A glutamate on a surface loop, flanked by a lysine and aromatic rings from the starting antibody, was the landmark of this site. It belonged to a heavy-metal-associated domain-containing protein from Aquimarina, the target for a series of antibody Fv variants. All the complexes described here were modelled, and the binding outcomes were predicted from them rather than measured.

Target sequence: MKNVIRIIILLILFSCNHIKKEKRVLIQKKGDAVMVVNIPKAACKKCQRIIEEGLQNESGVQQSILDLHTKRLSVVYTPEETSSEILGTTIEKLAKQIPCK

Starting antibody: VH: EVQLLESGGGLVQPGGSLRLSCAASGFTFSRSKMSWVRQAPGKGLEWVSSINGVGITTYYADSVKGRFTISRDNSKNTLYLQMNSLRAEDTAVYYCARSIFIEDKGFIPFAVWGQGTTVTVSS VL: QAVLTQPASLSASPGASASLTCTLRSGINVNLFQIYWYQQKPGSPPQYLLRYNSDSDKQQGSGVPSRFSGSKDASANAGILLISGLQSEDEADYYCMILLKGRDVFGGGTKLTVL

Predicted starting complex, target first:
């Protein structure tokens, strides 16, 4: 086994398995609330896009971040426009639309 | 009884400024999203601006961004609209409106309206 | 293109029904939005009538008669306000509205004339 082949295999594995760390941070303004929900099936950027874009159209949602490493969805929302119960129902509907397993 | 009373309208020249006020009573003002909606003579409704209960998150129509500033004083139960660089197309009746959220009914935007205050911008 | 389009006027007889349409711009799917309806009589501020998302997710405004109802026509990409059993006091301007990411968008309004 040559050192070059070992290095190429390592670089291929590193590139294929490297998912970038989530760099976005939640911004919670005074008067807003945060909820966190696990989305075990959220494995890809398409799943992230479906859920985040779907929530962006909901009344009272200020920000949503689905972390693909942890599979945690954080939602910043305005309690005078929505609730964790209403958003939980929306999240369930969106999770049925994702193609990931 | 929920009441909203607008004031501060009047006649102003183009490029001028006005400050509208909306006195609120009969509800917990600091927990309600408040909005300004205008209606030009003979025209439809146009949303202008909204502000959340604590007065931090604000929204503006593109037609007024950079010229109008929404604010509130929760100690006085009063909503404000500072209007600068006024144009003829800003001529309208300006309504103050309260949105409400009811847990089992959901969000009701513009649930309660004031009588309006008239702004006329003419040279 | 306007985000919401309503016909400018509609006429109907007392006792009949009126169907007021609110058509969303291409690219904005009516099935994804709650449709809010407001009534305005001459010389008065608007009043909230109702909200419609689906038959299981709708809300009637306080004191609004049950003859006012909402629906959606997905094939026309439109919200619909139905007023049955028309009365003379139903003569008014009617506005639809949607919430579009923190921006509230009204239709142009429909003037309903009851003979």
């Amino acid at each position: 086994m040559k050192n070059v082949i070992r290095i190429i295999i390592l670089l291929i594995l590193f590139s294929c398995n490297h998912i970038k760390k989530e760099k976005r941070v939640l911004i919670q303004k005074k008067g807003d609330a945060v909820m966190v929900v696990n989305i075990p099936k959220a494995a890809c950027k398409k799943c992230q896009r479906i859920i985040e874009e779907g929530l962006q159209n909901e009344s009272g949602v200020q920000q949503s971040i689905l972390d693909l490493h942890t599979k945690r969805l954080s939602v910043v929302y305005t309690p005078e426009e929505t609730s964790s119960e209403i958003l939980g129902t929306t999240i369930e509907k969106l999770a049925k639309q994702i193609p990931c397993k | 009884e929920v009441q909203l009373l607008e004031s501060g309208g009047g006649l102003v020249q183009p490029g001028g400024s006005l400050r509208l006020s909306c006195a609120a009573s009969g509800f917990t003002f600091s927990r309600s999203k408040m909005s300004w909606v205008r209606q030009a003579p003979g025209k439809g409704l146009e949303w202008v601006s909204s502000i959340n209960g604590v007065g931090i998150t604000t929204y503006y129509a593109d037609s007024v961004k950079g010229r109008f500033t929404i604010s509130r004083d929760n100690s006085k139960n009063t909503l404000y609209l500072q209007m600068n660089s006024l144009r003829a197309e800003d001529t309208a009746v300006y309504y103050c409106a309260r949105s409400i959220f009811i847990e089992d009914k959901g969000f009701i935007p513009f649930a309660v309206w004031g009588q309006g205050t008239t702004v006329t911008v003419s040279s | 293109q306007a985000v919401l389009t309503q016909p400018a006027s509609l006429s109907a007889s007392p006792g009949a029904s009126a169907s007021l349409t609110c058509t969303l711009r291409s690219g904005i799917n009516v099935n994804l939005f709650q449709i809010y309806w407001y009534q305005q009589k001459p010389g008065s501020p608007p009043q909230y009538l109702l909200r419609y998302n689906s038959d299981s997710d709708k809300q009637q405004g306080s004191g609004v008669p049950s003859r006012f109802s909402g629906s959606k026509d997905a094939s026309a990409n439109a919200g619909i306000l139905l007023i049955s059993g028309l009365q003379s006091e139903d003569e008014a301007d009617y506005y639809c509205m949607i919430l579009l990411k923190g921006r509230d968008v009204f239709g142009g309004g429909t003037k309903l004339t009851v003979l």

Antibody residues carry H: or L: for the heavy or light chain, while target residues, such as that glutamate, E81, have no prefix. Numbering is sequential along each chain.

The first candidate carried H:K33Q in CDR-H1, where the lysine had rested against E81 and formed a salt bridge with it. Predicted affinity for the target fell after the substitution. The variant had no reliable pose, but glutamine lacks a positive charge, so losing the salt bridge was the likely cost.

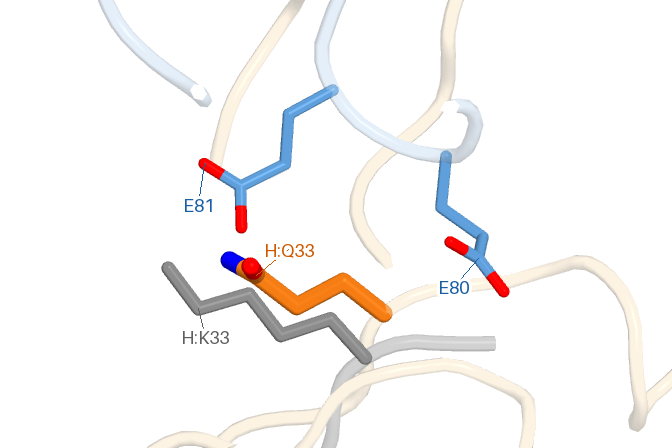
H:K33Q beside target E80 and E81, with the old side chain in gray, the new one in orange and the target residues in blue. Throughout, dashed lines are the polar contacts of just the one model drawn; only those that persist from model to model count as bonds in the text.

H:Y59T replaced a CDR-H2 tyrosine that hydrogen-bonded to Q62. Against the start, still the best design so far, this variant was predicted to bind more weakly. Its placement was uncertain, though threonine was probably too short to reach Q62.

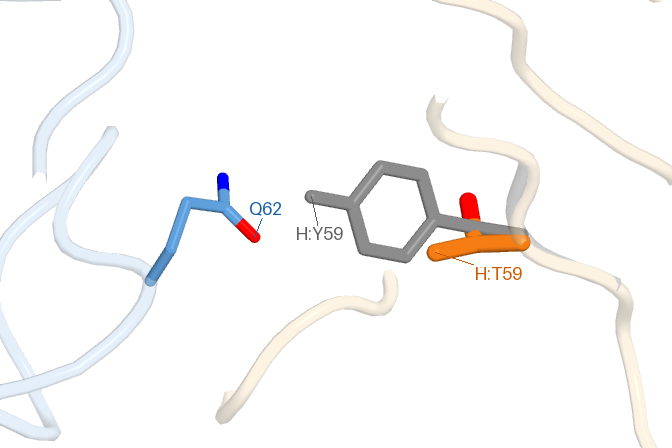
H:Y59T near target Q62, with the variant laid onto the earlier design's pose.

In the same loop, H:N52F changed an asparagine that only grazed K30 and E80. Modelled binding suffered, and the asparagine stayed. No convincing pose emerged; perhaps there was too little room for a phenyl ring.

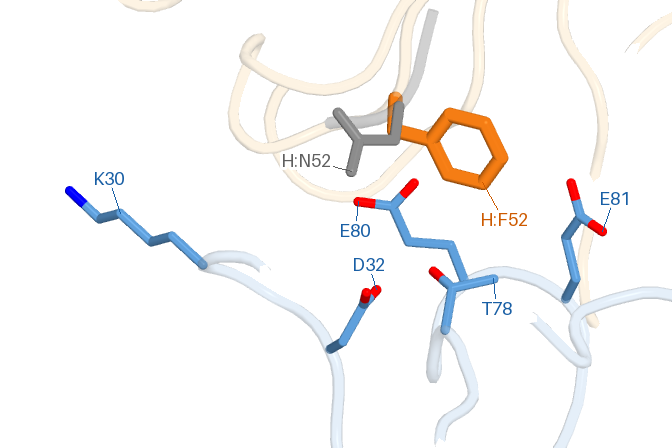
H:N52F among target K30, D32, T78, E80 and E81.

Over in CDR-L3, L:L99T replaced a leucine in faint contact with S59. Computed affinity was essentially unchanged, so the starting design stood. The threonine brushed N57 instead, and H:E103 no longer sat near the like-charged E85, but neither shift seemed to count for much.

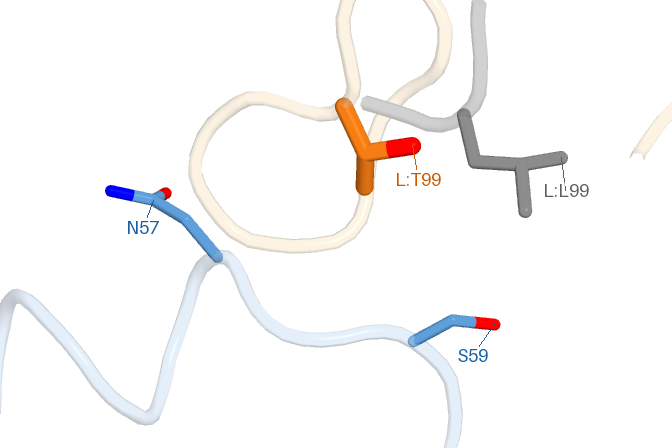
L:L99T with target N57 and S59.

L:G102K added a side chain at a CDR-L3 glycine that had no consistent contact with the target. The variant was predicted to bind more tightly than the start and became the best design so far. The lysine formed a backbone-to-backbone hydrogen bond with Q56, lay against Q62 and hydrogen-bonded to that residue's backbone. Nearby, L:L99 settled onto N57 and E58, and L:K101 gained a backbone hydrogen bond to N57. The long side chain may have helped seat the whole loop.

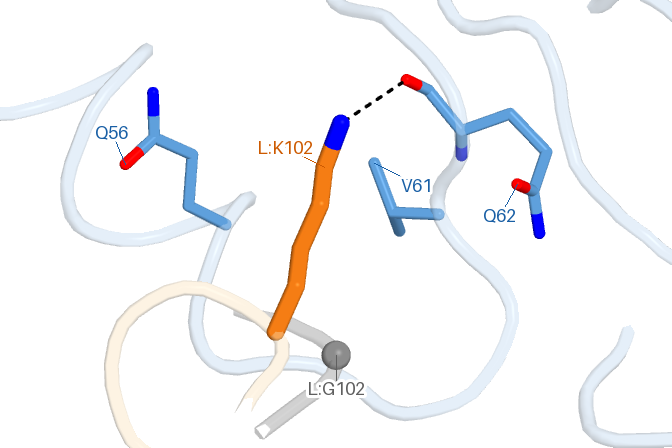
L:G102K with target Q56, V61 and Q62, the old binder laid onto the new pose.

The next candidate combined H:S30R/H:F107A/L:K102S. The CDR-H1 serine had no stable partner, the CDR-H3 phenylalanine leaned on S59 and E81, and the lysine held Q56 and Q62. Binding suffered in the prediction, and the set was dropped. The arginine merely skimmed E80, the alanine scarcely reached S59 and E81, and the new serine kept only the backbone bond to Q56. Lost packing at the shortened side chains was a plausible cause, though no single substitution could be blamed.

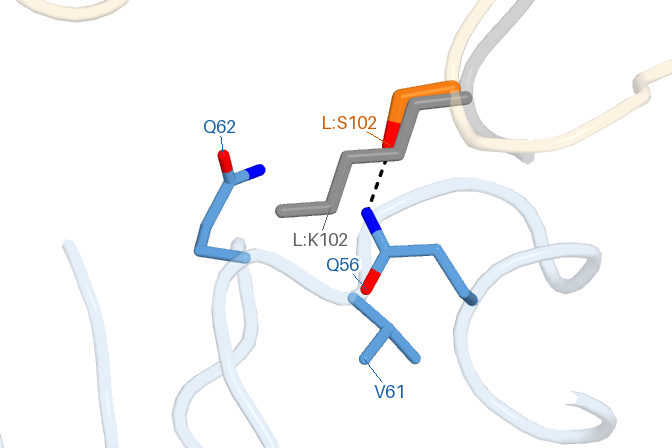
L:K102S with target Q56, V61 and Q62.

H:T57Y swapped a CDR-H2 threonine that lay just within reach of K29 and Q62. Predicted affinity improved greatly, and the tyrosine was carried forward. It nestled against K29, D32, Q62 and T78 and hydrogen-bonded to D32. A broad ring with a polar tip apparently suited this patch, filling space that threonine left open while offering the aspartate a partner.

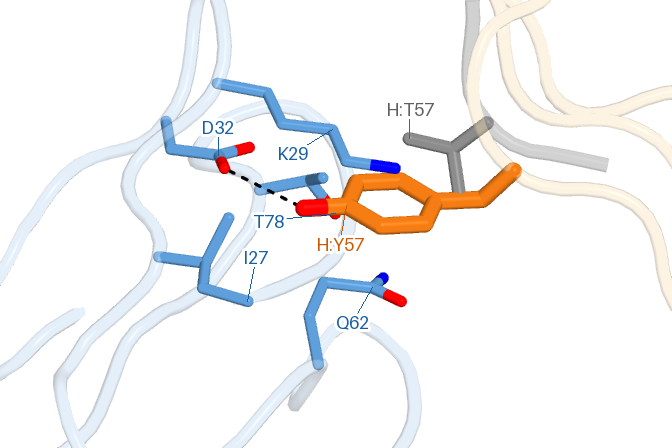
H:T57Y among target I27, K29, D32, Q62 and T78.

Then came H:I56S/L:N53D/L:L100Y. The CDR-H2 isoleucine had rested on K29, while the CDR-L2 asparagine and CDR-L3 leucine made glancing contact with K93 and N57, respectively. This variant was expected to bind more tightly than the best design so far, and all three substitutions were kept. H:S56 made a backbone hydrogen bond to K29, L:D53 formed a salt bridge with K93 on a target helix, and L:Y100 still only grazed N57. The new charge pair was an appealing explanation, but it was never tested alone.

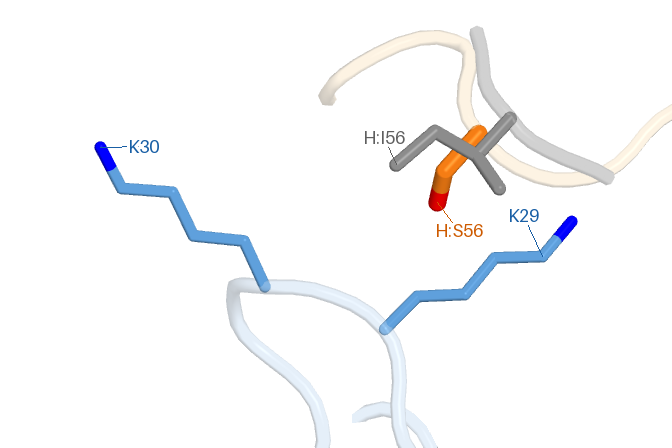
H:I56S beside target K29 and K30.

In CDR-L1, L:L32R replaced a leucine lying against Q97. Modelled binding worsened, so the leucine remained. The contacts did not explain this: arginine kept the packing and added a hydrogen bond to Q97, while L:D57 gained a salt bridge with K93. Extra polar contacts were no guarantee of a better design.

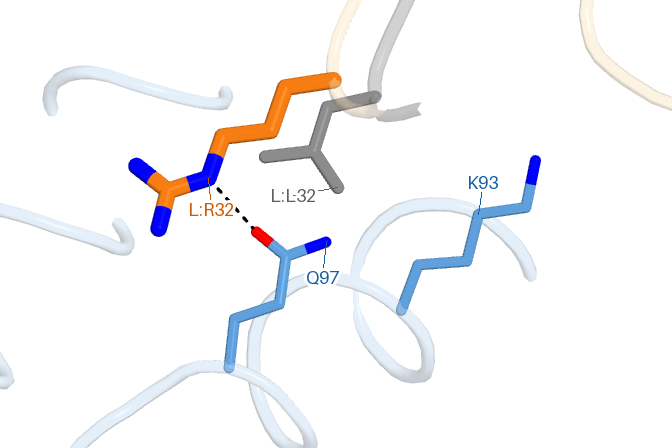
L:L32R with target K93 and Q97.

L:Y100A changed the CDR-L3 tyrosine that lightly touched N57. Computed affinity was reduced, and the variant was set aside. Alanine made no lasting contact, L:L99 came off N57, and L:L32 came off Q97. In the heavy chain, H:S56 traded its bond to K29 for one to the K30 backbone, H:V54 met K30, and H:F101 met S83. Such scattered changes suggested that this position influenced how the whole antibody sat.

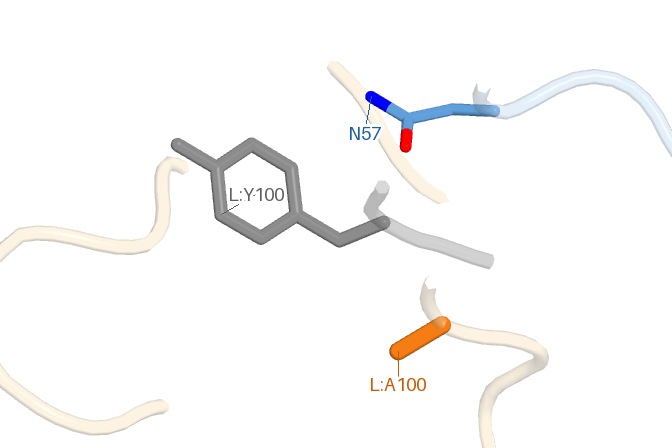
L:Y100A near target N57.

H:F101L altered a CDR-H3 phenylalanine spread across E80, E81, T82 and I86. The variant and the best design so far were predicted to bind about equally, so phenylalanine stayed. Leucine kept all those neighbours except I86, suggesting that this contact was dispensable.

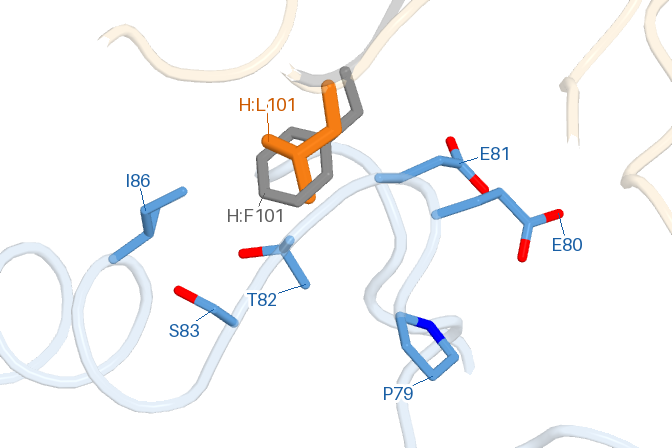
H:F101L with target P79, E80, E81, T82, S83 and I86.

L:Y100E returned to the tyrosine at the edge of N57. Predicted binding was largely unaffected, and the substitution was not adopted. Glutamate brushed N57 too, and L:K102 picked up packing against Q62. Taken with the alanine result, this hinted that side-chain length mattered more here than a ring.

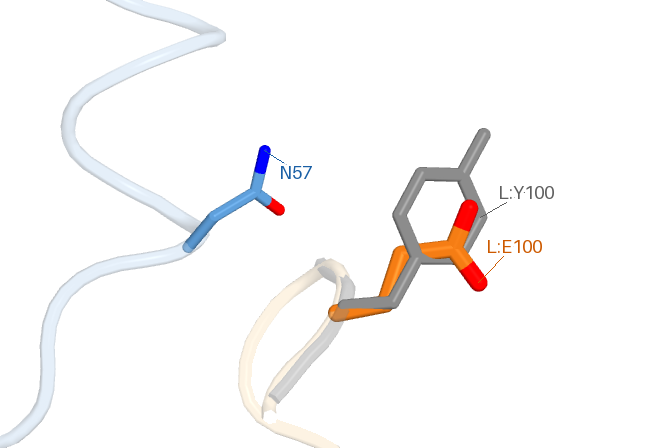
L:Y100E near target N57.

H:F107Y added a hydroxyl to the CDR-H3 ring that lay on S59 and E81. Modelled affinity stayed about level, leaving phenylalanine in place. Tyrosine covered the same residues, so the shared ring was probably doing the work.

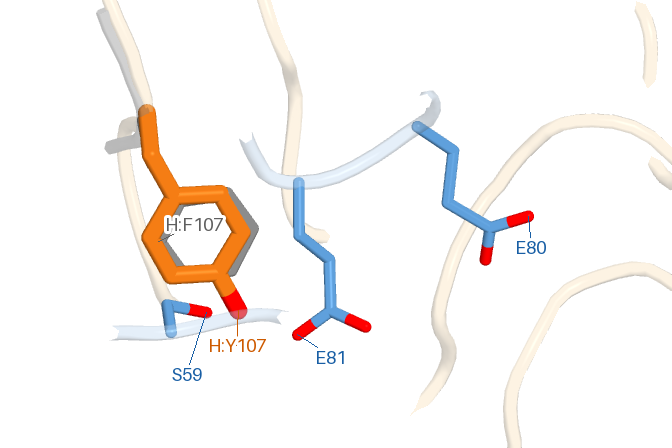
H:F107Y with target S59, E80 and E81.

H:F101S revisited the phenylalanine covering E80, E81, T82 and I86. Set against the best design so far, the variant was expected to bind much the same and did not replace it. Serine held on to E80 alone. As with leucine, the result implied that the ring contributed less than its broad footprint suggested.

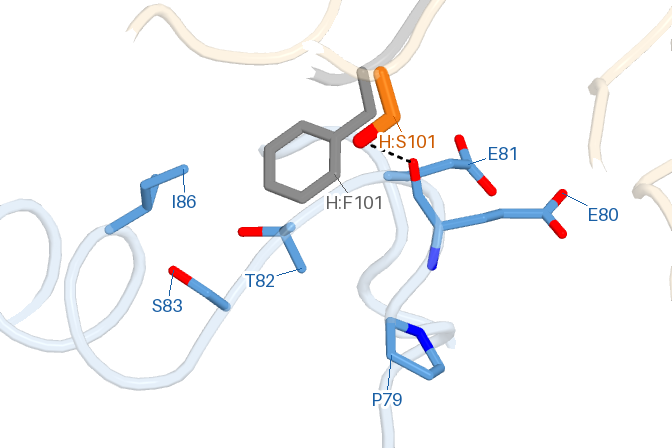
H:F101S with target P79, E80, E81, T82, S83 and I86.

H:G53N replaced a CDR-H2 glycine that by then had no persistent target contact. Computed binding hardly moved, and glycine was retained. Asparagine pressed against E80 and hydrogen-bonded to it, while H:Y57 lost its contact with T78, so the gain and loss may have cancelled.

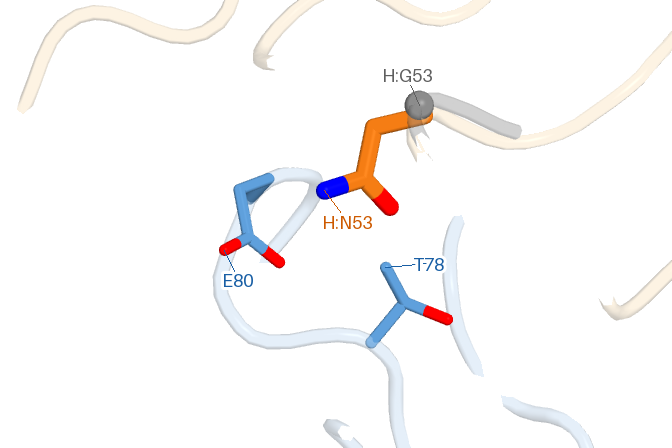
H:G53N beside target T78 and E80.

The best design overall carried H:I56S/H:T57Y/L:N53D/L:L100Y/L:G102K. It was predicted to bind far better than the start, with a confidently modelled interface.

Final antibody: VH: EVQLLESGGGLVQPGGSLRLSCAASGFTFSRSKMSWVRQAPGKGLEWVSSINGVGSYTYYADSVKGRFTISRDNSKNTLYLQMNSLRAEDTAVYYCARSIFIEDKGFIPFAVWGQGTTVTVSS VL: QAVLTQPASLSASPGASASLTCTLRSGINVNLFQIYWYQQKPGSPPQYLLRYDSDSDKQQGSGVPSRFSGSKDASANAGILLISGLQSEDEADYYCMILYKKRDVFGGGTKLTVL

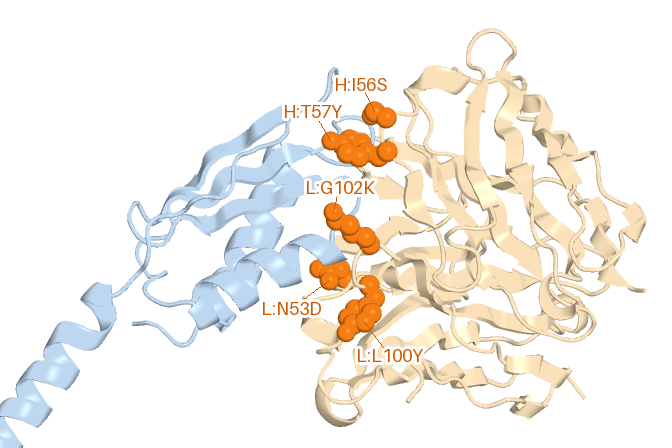
The whole final complex, with the target in pale blue, the binder in pale orange and the side chains that differ from the start as orange spheres.

For this target, the predictions favored a heavy chain with a positive charge at H:33 for E81, a tyrosine at H:57 spanning K29, D32, Q62 and T78, and another at H:59 reaching Q62. In the light chain, they favored a lysine at L:102 to engage Q56 and Q62, and a leucine at L:32 against Q97. An aspartate at L:53 facing K93 and a serine at H:56 beside K29 were supported only as part of a group.

Either phenylalanine or tyrosine served at H:107, tyrosine or glutamate served at L:100, and H:101 tolerated much smaller residues. The predictions argued against neutralizing H:K33, shortening H:Y59, putting a bulky ring at H:52, placing arginine at L:32 or trimming L:100 to alanine.